The starting design is a 72-residue minibinder that sits against a polymerase/histidinol phosphatase N-terminal domain-containing protein from candidate division NC10, using its second helix and the preceding loop. All structures and outcomes here come from computation, not from measurement.

Target sequence: MRVDLHMHTTASDGLLGPAALVQAVQAARLQVFSVTDHDTVDAVAEAETHARALGIRLIPGIELSAVWQKVEFHLLGYFVDPTDARLLAFLRERREARRTRLQTMLGRLRVLGMAVNTEEVMALARDGNVGRPHLARVLVRRGFVASTDEAFDRYLGEGRPAYVPRLDVTVADAIRVMHEAGGLASLAHPGLHNRDAAIPDLVDAGLDAIEAYHVNHTPGLTAHYRRLAERRGLLVTGGSDFHGAADRDHGSMPGMPCLPEAEFGRLEAAAARRASLCQ

Starting binder: MDYYLTDDEFERLLRYLDRRFPDDDDYYDFRRRLRDYHDGGFSPHDLLRRFNDDDDRRYTNALQDFFFRYLS

Here is the predicted structure of the unmutated complex.
């Protein structure tokens, strides 16, 4: 059984809409997959409809950005109820906080003579994680600055007139909201950014799994995280991180890599136990 | 390390980092500090020592990757 639990659609930063993504999943001969869009579950229902028509099983998923001691992490949620009211409210609040930060920055720029439309900047942040890099690109596009360097040097950098601090979600809150939605939390691609120091605190916060199989994990890193998961009593997850086209950090095809069937079986059994507790 | 990056080599480093962190909200704050240290005459070894902080770890890892590739 071929399983890939990490991929993205146009609901965040992927290049394929839900229907096209499911076609790619079918072409890769996957039997089980998950749509794990950044900070949204919006594509899950449509992708499930297409997958069901093809006899392919979709696991509802999400990838949340969160912080531990100012370090950014991605946490994958699996078997989450995409209609859970608390999850949906949490996601809405995150989107609104990012928009409010942007609007504050734009207000400061407007006072300085640089009028920029909120939606123009939002459109560049396909994963919904809008920030200063996207704003800087718009400032360059509009001719207000010659370069991204100038944008940060004069306006957007820490200590500059349009700088607004980011309001971050903690890893504990992200894990809690995934659990409240009936799901399991997995630490995404820990080898990409060497996230091992945080793992004890993540376990204490309720982390369920580690993504040992990922396109950017060497066989040595895969073995390392599998052993770490065993020692800590954590489950193992895995996926391609497919976005519709290859780049340095993302898979070029669904199913490269896959999660071993035995690991998926353990994950599914754990999810069934959590679903019972949420009733 | 007993050598210093030329301005051309430093610009190659910046292009490498820019490609690696295109949407990272904190990256340009790090990038400004990195340029300040380069302009101050810091070697690659000194740069790694200066940025050995947990909140800079992803950038320090990228510096090490570049230096390994460039120096190999």
């Amino acid at each position: 059984m071929r399983v890939d639990l990490h991929m993205h659609t146009t609901a965040s930063d992927g290049l394929l809409g839900p229907a096209a993504l499911v076609q790619a999943v079918q072409a890769a001969r996957l039997q089980v997959f998950s749509v794990t869009d950044h900070d949204t579950v919006d594509a899950v229902a449509e992708a499930e409809t297409h997958a069901r028509a093809l006899g392919i099983r979709l696991i509802p998923g999400i990838e949340l950005s969160a912080v531990w001691q100012k370090v950014e992490f991605h946490l994958l949620g699996y078997f989450v109820d995409p209609t859970d009211a608390r999850l949906l409210a949490f996601l809405r609040e995150r989107r609104e906080a990012r928009r409010t930060r942007l609007q504050t920055m734009l207000g400061r720029l407007r006072v300085l003579g640089m009028a920029v439309n909120t939606e123009e900047v939002m459109a560049l942040a396909r994963d919904g994680n809008v920030g200063r890099p996207h704003l800087a690109r718009v400032l360059v596009r509009r001719g207000f600055v010659a370069s991204t360097d100038e944008a940060f040097d004069r306006y957007l950098g820490e200590g500059r007139p349009a700088y607004v601090p980011r309001l971050d979600v903690t890893v504990a809150d992200a894990i809690r909201v995934m659990h409240e939605a009936g799901g399991l939390a997995s630490l995404a691609h820990p080898g990409l950014h060497n996230r091992d120091a945080a793992i004890p605190d993540l376990v204490d916060a309720g982390l369920d799994a580690i993504e040992a199989y990922h396109v950017n994990h060497t066989p040595g890193l895969t073995a390392h995280y599998r052993r770490l998961a065993e020692r800590r009593g954590l489950l193992v997850t895995g996926g391609s991180d497919f976005h519709g086209a290859a780049d340095r950090d993302h898979g070029s095809m669904p199913g490269m890599p896959c999660l071993p069937e035995a690991e998926f079986g353990r994950l599914e059994a754990a999810a069934a136990r959590r679903a019972s507790l949420c009733q | 390390m007993d050598y210093y990056l030329t301005d051309d080599e430093f610009e190659r480093l910046l292009r490498y980092l820019d490609r690696r962190f295109p949407d990272d909200d904190d990256y340009y704050d790090f990038r400004r500090r990195l340029r300040d240290y380069h302009d101050g005459g810091f070697s690659p070894h000194d740069l790694l020592r200066r940025f050995n902080d947990d909140d800079d770890r992803r950038y320090t890892n990228a510096l090490q990757d570049f230096f390994f590739r460039y120096l190999s």

The binder's Asp23, Asp25, Asp26 and Asp29 face a basic patch formed by target Arg101, Arg132, Arg137 and Arg166. Binder Tyr28 lies against a target helix, whose Asp149 and Asp153 pair with binder Arg31 and Arg32. Every mutation is made in the binder, and each mutant is built on and compared with the best design so far.

The first mutation is aspartate 29 to phenylalanine. The aspartate forms a salt bridge with target Arg132 and hydrogen-bonds to the backbone of target Glu158. One would expect this mutant to bind far more weakly than the starting design. It has no reliable predicted placement, probably because a phenyl ring can replace neither polar interaction.

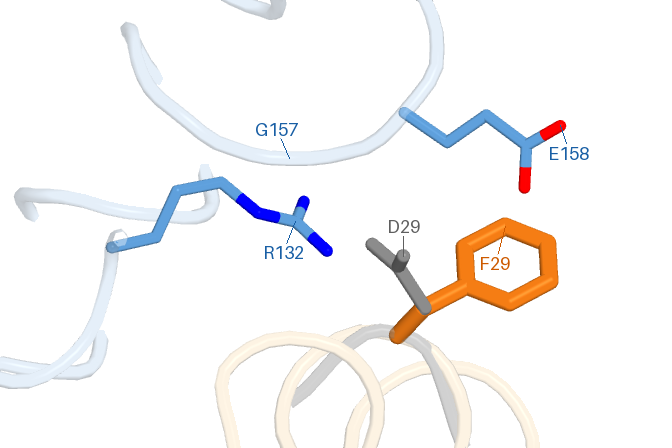
Aspartate 29 to phenylalanine beside target Arg132, Gly157 and Glu158, with the old side chain gray, the new one orange and target residues blue. The close-ups each come from a single predicted structure, whose polar contacts are dashed; the description keeps to bonds found in a majority of the models.

The next mutant combines proline 22 to aspartate, aspartate 29 to arginine and arginine 32 to tyrosine. The proline's backbone bonds to target Arg137, while the other two residues pair with target Arg132 and Asp153. With these in place, the binder is predicted to fall far short of the starting design. Its position becomes uncertain. Repulsion between binder Arg29 and target Arg132 is plausible, though the three effects cannot be separated.

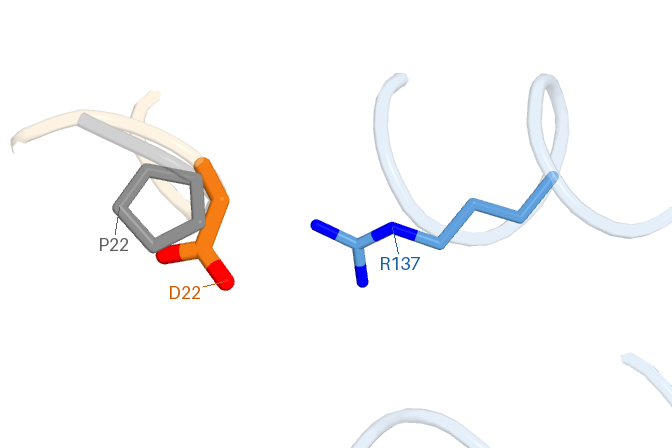
Proline 22 to aspartate beside target Arg137.

Tyrosine 28 to leucine replaces the ring resting on target Thr148, Asp149 and Phe152. The short version: much worse predicted binding. No dependable complex emerges, suggesting that hydrophobicity alone is insufficient and that this surface favors a broad, flat ring.

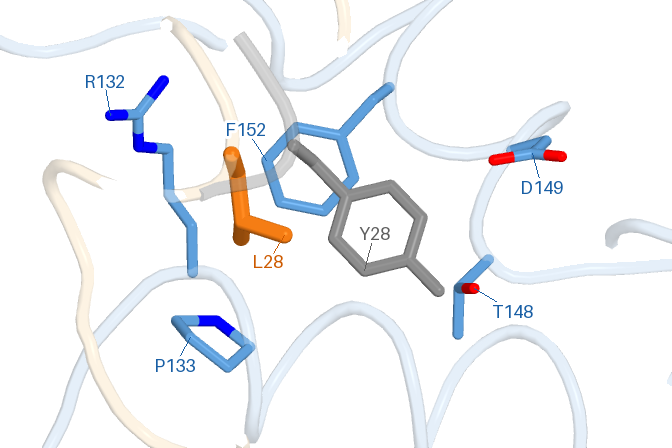
Tyrosine 28 to leucine near target Thr148, Asp149 and Phe152.

Aspartate 55 to arginine alters a loop residue that grazes target Lys70 and Val71. In this mutant, predicted binding is enhanced, and the mutation is carried forward. The arginine lies against target Lys70. Both are positively charged, so the benefit may come from contact between their long side chains.

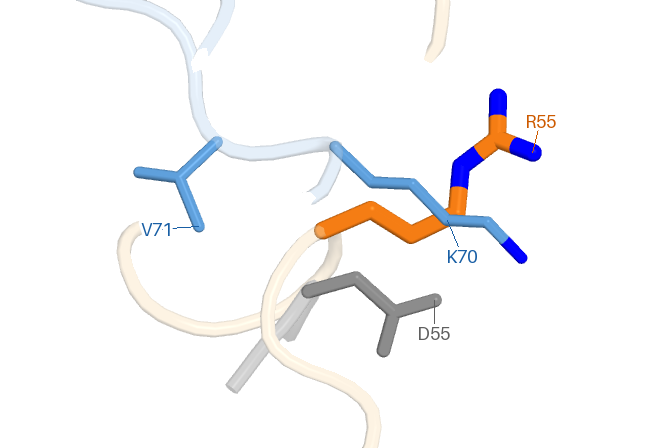
Aspartate 55 to arginine beside target Lys70 and Val71.

Tyrosine 28 to serine, arginine 31 to tyrosine and aspartate 54 to threonine come together. The original residues respectively rest on target Thr148 and Phe152, pair with target Asp149, and brush target Gln69 and Val71. The sequence containing these mutations is computed to bind much more loosely. It cannot be placed with confidence, and losing both a ring and a salt bridge is a likely cause.

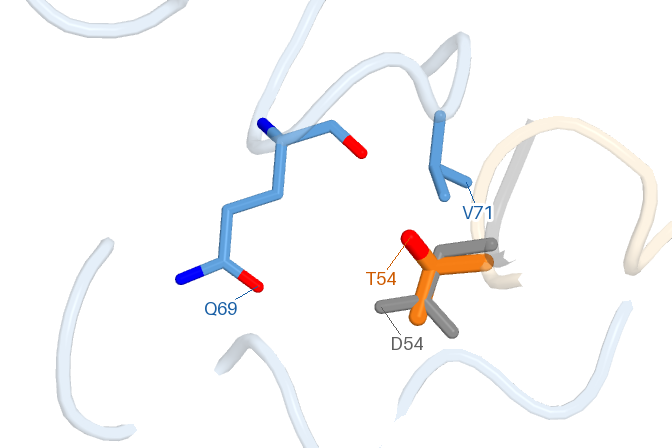
Aspartate 54 to threonine beside target Gln69 and Val71.

Another mutant carries aspartate 23 to glutamate, aspartate 26 to leucine and tyrosine 28 to glutamine. The first aspartate meets target His134 and Arg137, the second bridges to target Arg132 and Arg166, and the tyrosine covers target Thr148 and Phe152. One would expect far weaker binding than from the best design so far. The bound arrangement is unresolved. The missing ring could suffice to explain this, and the lost charge at position 26 may contribute.

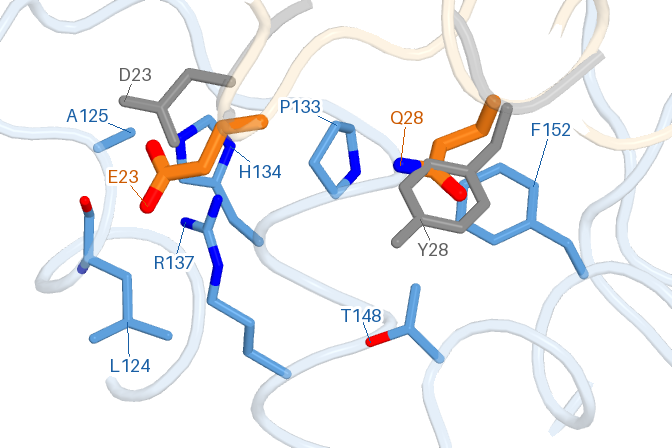
Tyrosine 28 to glutamine and aspartate 23 to glutamate near target His134, Arg137, Thr148 and Phe152.

Aspartate 54 to serine, arginine 58 to lysine and asparagine 61 to phenylalanine change residues that only skim the target, at its Gln69 and Val71, Glu72, and His193, respectively. With these in place, the modelled binder appears to outbind the best design so far, and all three are kept.

Binder Lys58 forms a salt bridge with target Glu72 and bonds through its backbone to target His193. Binder Phe61 settles on target Gly191 through Asn194, while the serine makes no lasting contact. Elsewhere, binder Arg33 and Arg55 gain bridges to target Glu158, and binder Arg35 loses one to target Asp153. The added packing and charge pairing plausibly help, but no single mutation can take the credit.

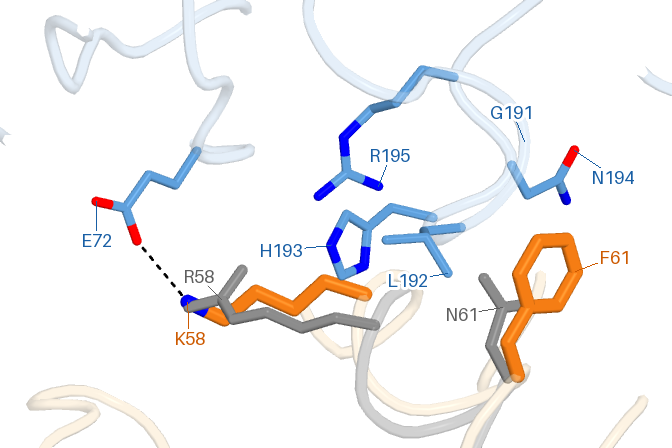
Asparagine 61 to phenylalanine and arginine 58 to lysine near target Glu72 and Gly191 through Arg195.

Proline 22 to glycine, aspartate 26 to asparagine and phenylalanine 61 to tryptophan act on the backbone bond to target Arg137, the bridge to target Arg166 and the packing around target His193. In short, predicted binding is worse. Glycine keeps the backbone bond, but asparagine makes only glancing contacts, and tryptophan touches target Leu192 through Asn194 without Gly191. Binder Asp25 also loses its bridge to target Arg166, so weaker charge pairing may be partly responsible.

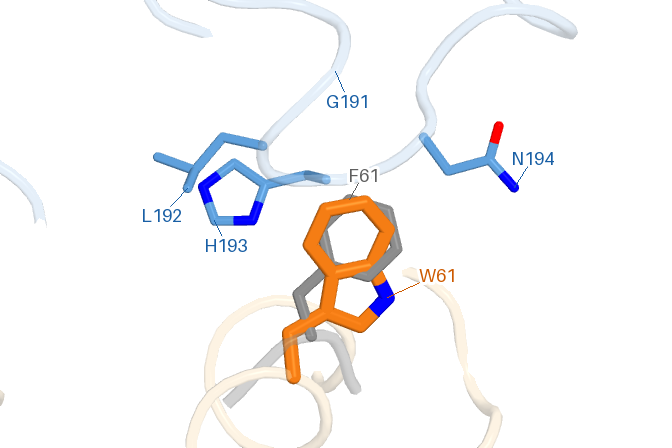
Phenylalanine 61 to tryptophan beside target Gly191 through Asn194.

Proline 22 to leucine and aspartate 26 to valine, at the contacts with target Arg137 and Arg166, accompany arginine 57 to threonine, which removes a positive charge near target Arg195. Here, computed binding is greatly diminished. No trustworthy placement results. Any relief of repulsion is presumably outweighed by the lost carboxylate or an altered loop shape.

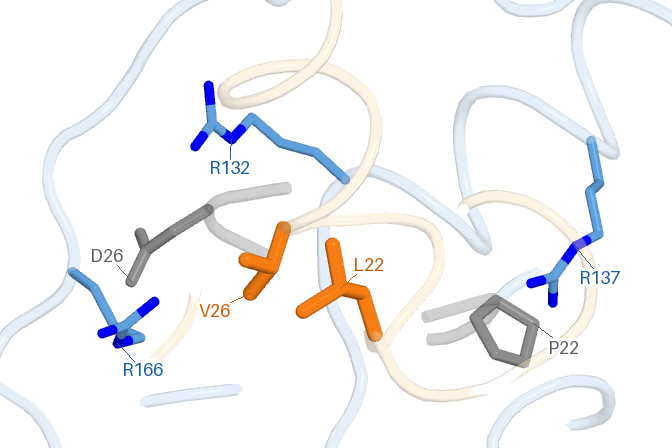
Proline 22 to leucine and aspartate 26 to valine near target Arg132, Arg137 and Arg166.

Phenylalanine 61 to tryptophan, now alone, enlarges the ring lying on target Gly191 through Asn194. This sequence is predicted to bind more loosely. The tryptophan holds no steady contact, and binder Arg33 loses its bridge to target Glu158. Since tryptophan does reach the site in the earlier combination, it seems able to fit, though less readily than phenylalanine.

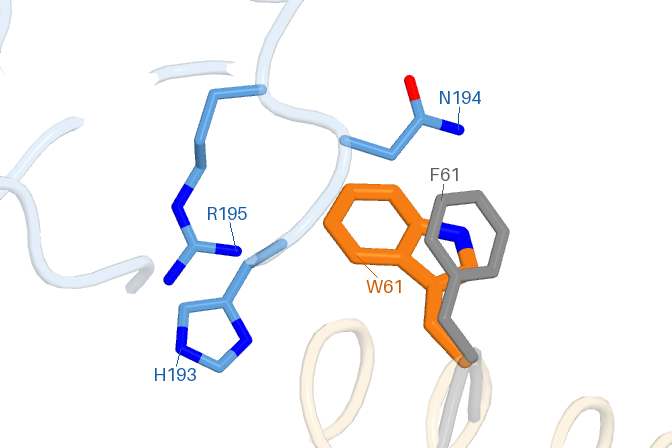
Phenylalanine 61 to tryptophan near target His193, Asn194 and Arg195.

Aspartate 26 to asparagine, also alone, neutralizes a residue that pairs with target Arg166 but lies near the like charge of target Glu72. One would expect this mutant to bind more weakly than the best design so far. The amide merely brushes target Arg132 and Arg166. Binder Asp25 and Arg33 lose their bridges to target Arg166 and Glu158, although binder Arg35 regains target Asp153. Because the shape hardly changes, charge is probably what matters.

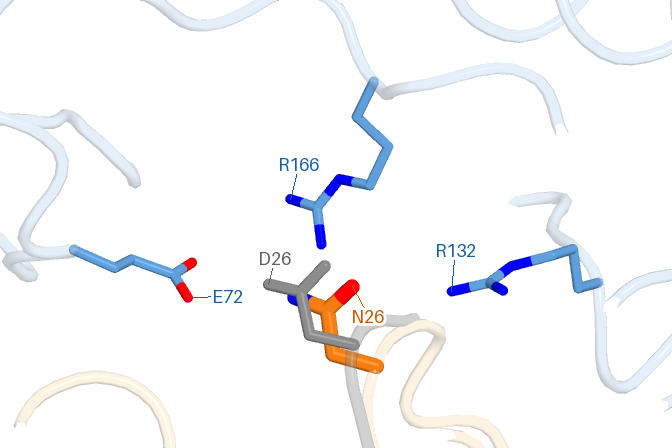
Aspartate 26 to asparagine among target Glu72, Arg132 and Arg166.

Tyrosine 28 to lysine, arginine 31 to asparagine and arginine 55 to tyrosine replace the ring on target Phe152 and the partners of target Asp149 and Glu158. With these in place, the binder is predicted to underperform the best design so far by a wide margin. Its contacts cannot be read reliably, but giving up the ring and both salt bridges offers a reasonable explanation.

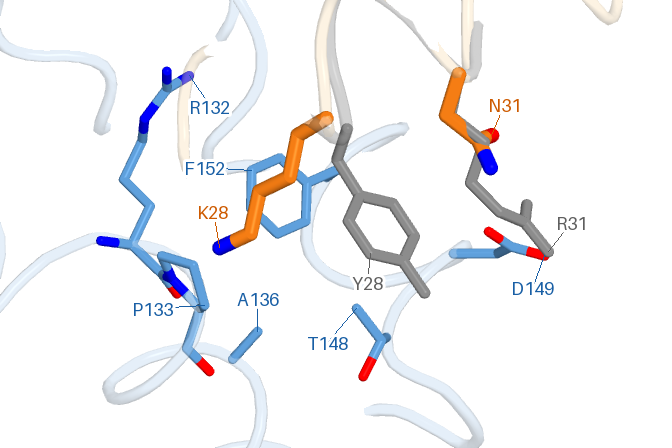
Tyrosine 28 to lysine and arginine 31 to asparagine near target Thr148, Asp149 and Phe152.

Aspartate 23 to asparagine, tyrosine 28 to tryptophan and phenylalanine 42 to tyrosine follow. The aspartate engages target His134 and Arg137, the tyrosine rests on target Thr148, Asp149 and Phe152, and the phenylalanine has no consistent partner. The prediction in brief: likely little change in binding, so the mutations are not kept. Tryptophan covers the same surface, and asparagine stays on target His134 while hydrogen-bonding to target Arg137. Binder Arg32 gains contact with target Phe152 as the bridges to target Glu158 disappear. Another aromatic ring thus seems acceptable at position 28, at least in this combination.

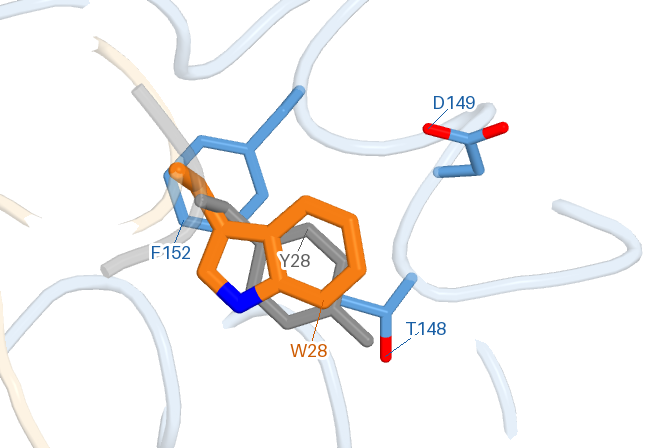
Tyrosine 28 to tryptophan beside target Thr148, Asp149 and Phe152.

Tyrosine 28 to arginine changes that same ring, alongside two reversions, lysine 58 to arginine and phenylalanine 61 to asparagine, at the contacts with target Glu72 and the His193 region. In this mutant, predicted binding is sharply diminished. No convincing complex forms in the model, consistent with the removal of aromatic packing at two separate sites.

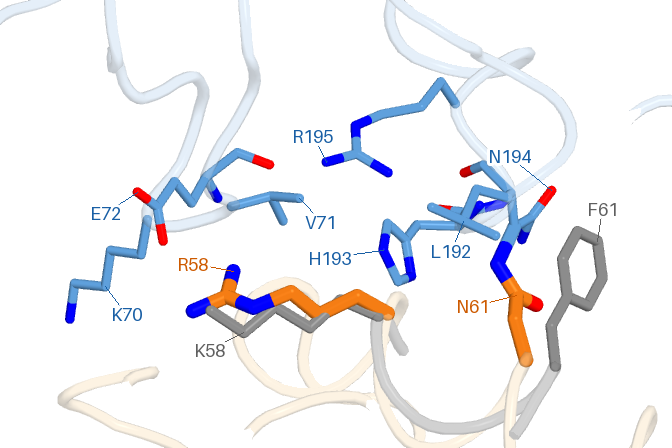
Lysine 58 to arginine and phenylalanine 61 to asparagine near target Glu72 and Leu192 through Arg195.

Tyrosine 37 to leucine and asparagine 52 to serine alter residues without stable target contacts, while arginine 57 to glycine removes the charge beside target Arg195. The sequence containing them is predicted to bind more tightly, and all three are kept. The leucine makes no steady contact, the new serine grazes target Asn194 and Arg195, and the glycine skims target Leu192 and His193. Binder Ser54 gains a backbone hydrogen bond to target Arg195. Removing repulsion may let that target arginine approach, although no mutant tests this alone.

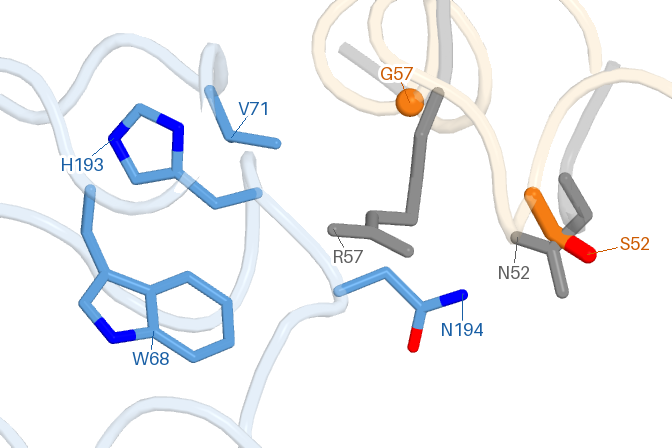
Arginine 57 to glycine and asparagine 52 to serine near target Trp68, Val71, His193 and Asn194.

This mutant is the best design overall, with a confidently modelled interface and far better predicted binding than the start. It carries Leu37, Ser52, Ser54, Arg55, Gly57, Lys58 and Phe61.

Final binder: MDYYLTDDEFERLLRYLDRRFPDDDDYYDFRRRLRDLHDGGFSPHDLLRRFSDSRDGKYTFALQDFFFRYLS

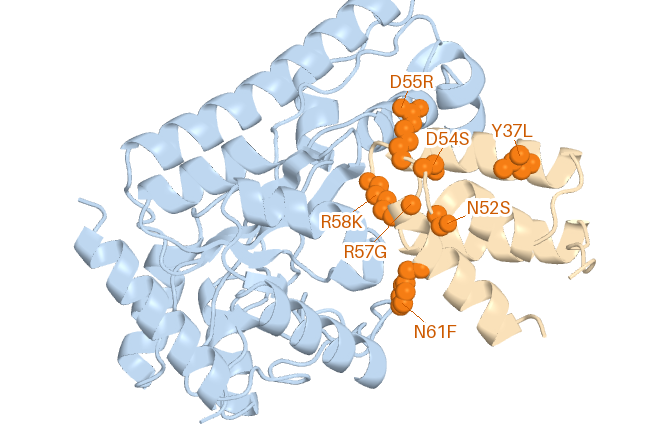
The final complex, with the target pale blue, the binder pale orange and side chains that differ from the start as orange spheres.

The predictions favor a binder that offers carboxylates to the target's arginine patch. Binder Asp29 pairs with target Arg132 and binder Asp26 with target Arg166, and single mutations support both. Binder Asp25, never varied, reaches target Arg101, Arg132 and Arg166, while position 23 seems to tolerate a hydrogen-bonding amide. Position 28 calls for an aromatic ring against target Thr148, Asp149 and Phe152.

Around this core, the favored design places positive side chains opposite target acids: binder Arg31 at target Asp149, binder Arg33 and Arg55 at target Glu158, and binder Lys58 at target Glu72. Phenylalanine is preferred to tryptophan at position 61, where it finally rests on target Leu192 and Asn216. Small, uncharged residues near target Arg195 also appear helpful, though they are tested only in combination. The changes to avoid are a nonaromatic side chain at position 28 and loss of the negative charge at position 26 or 29.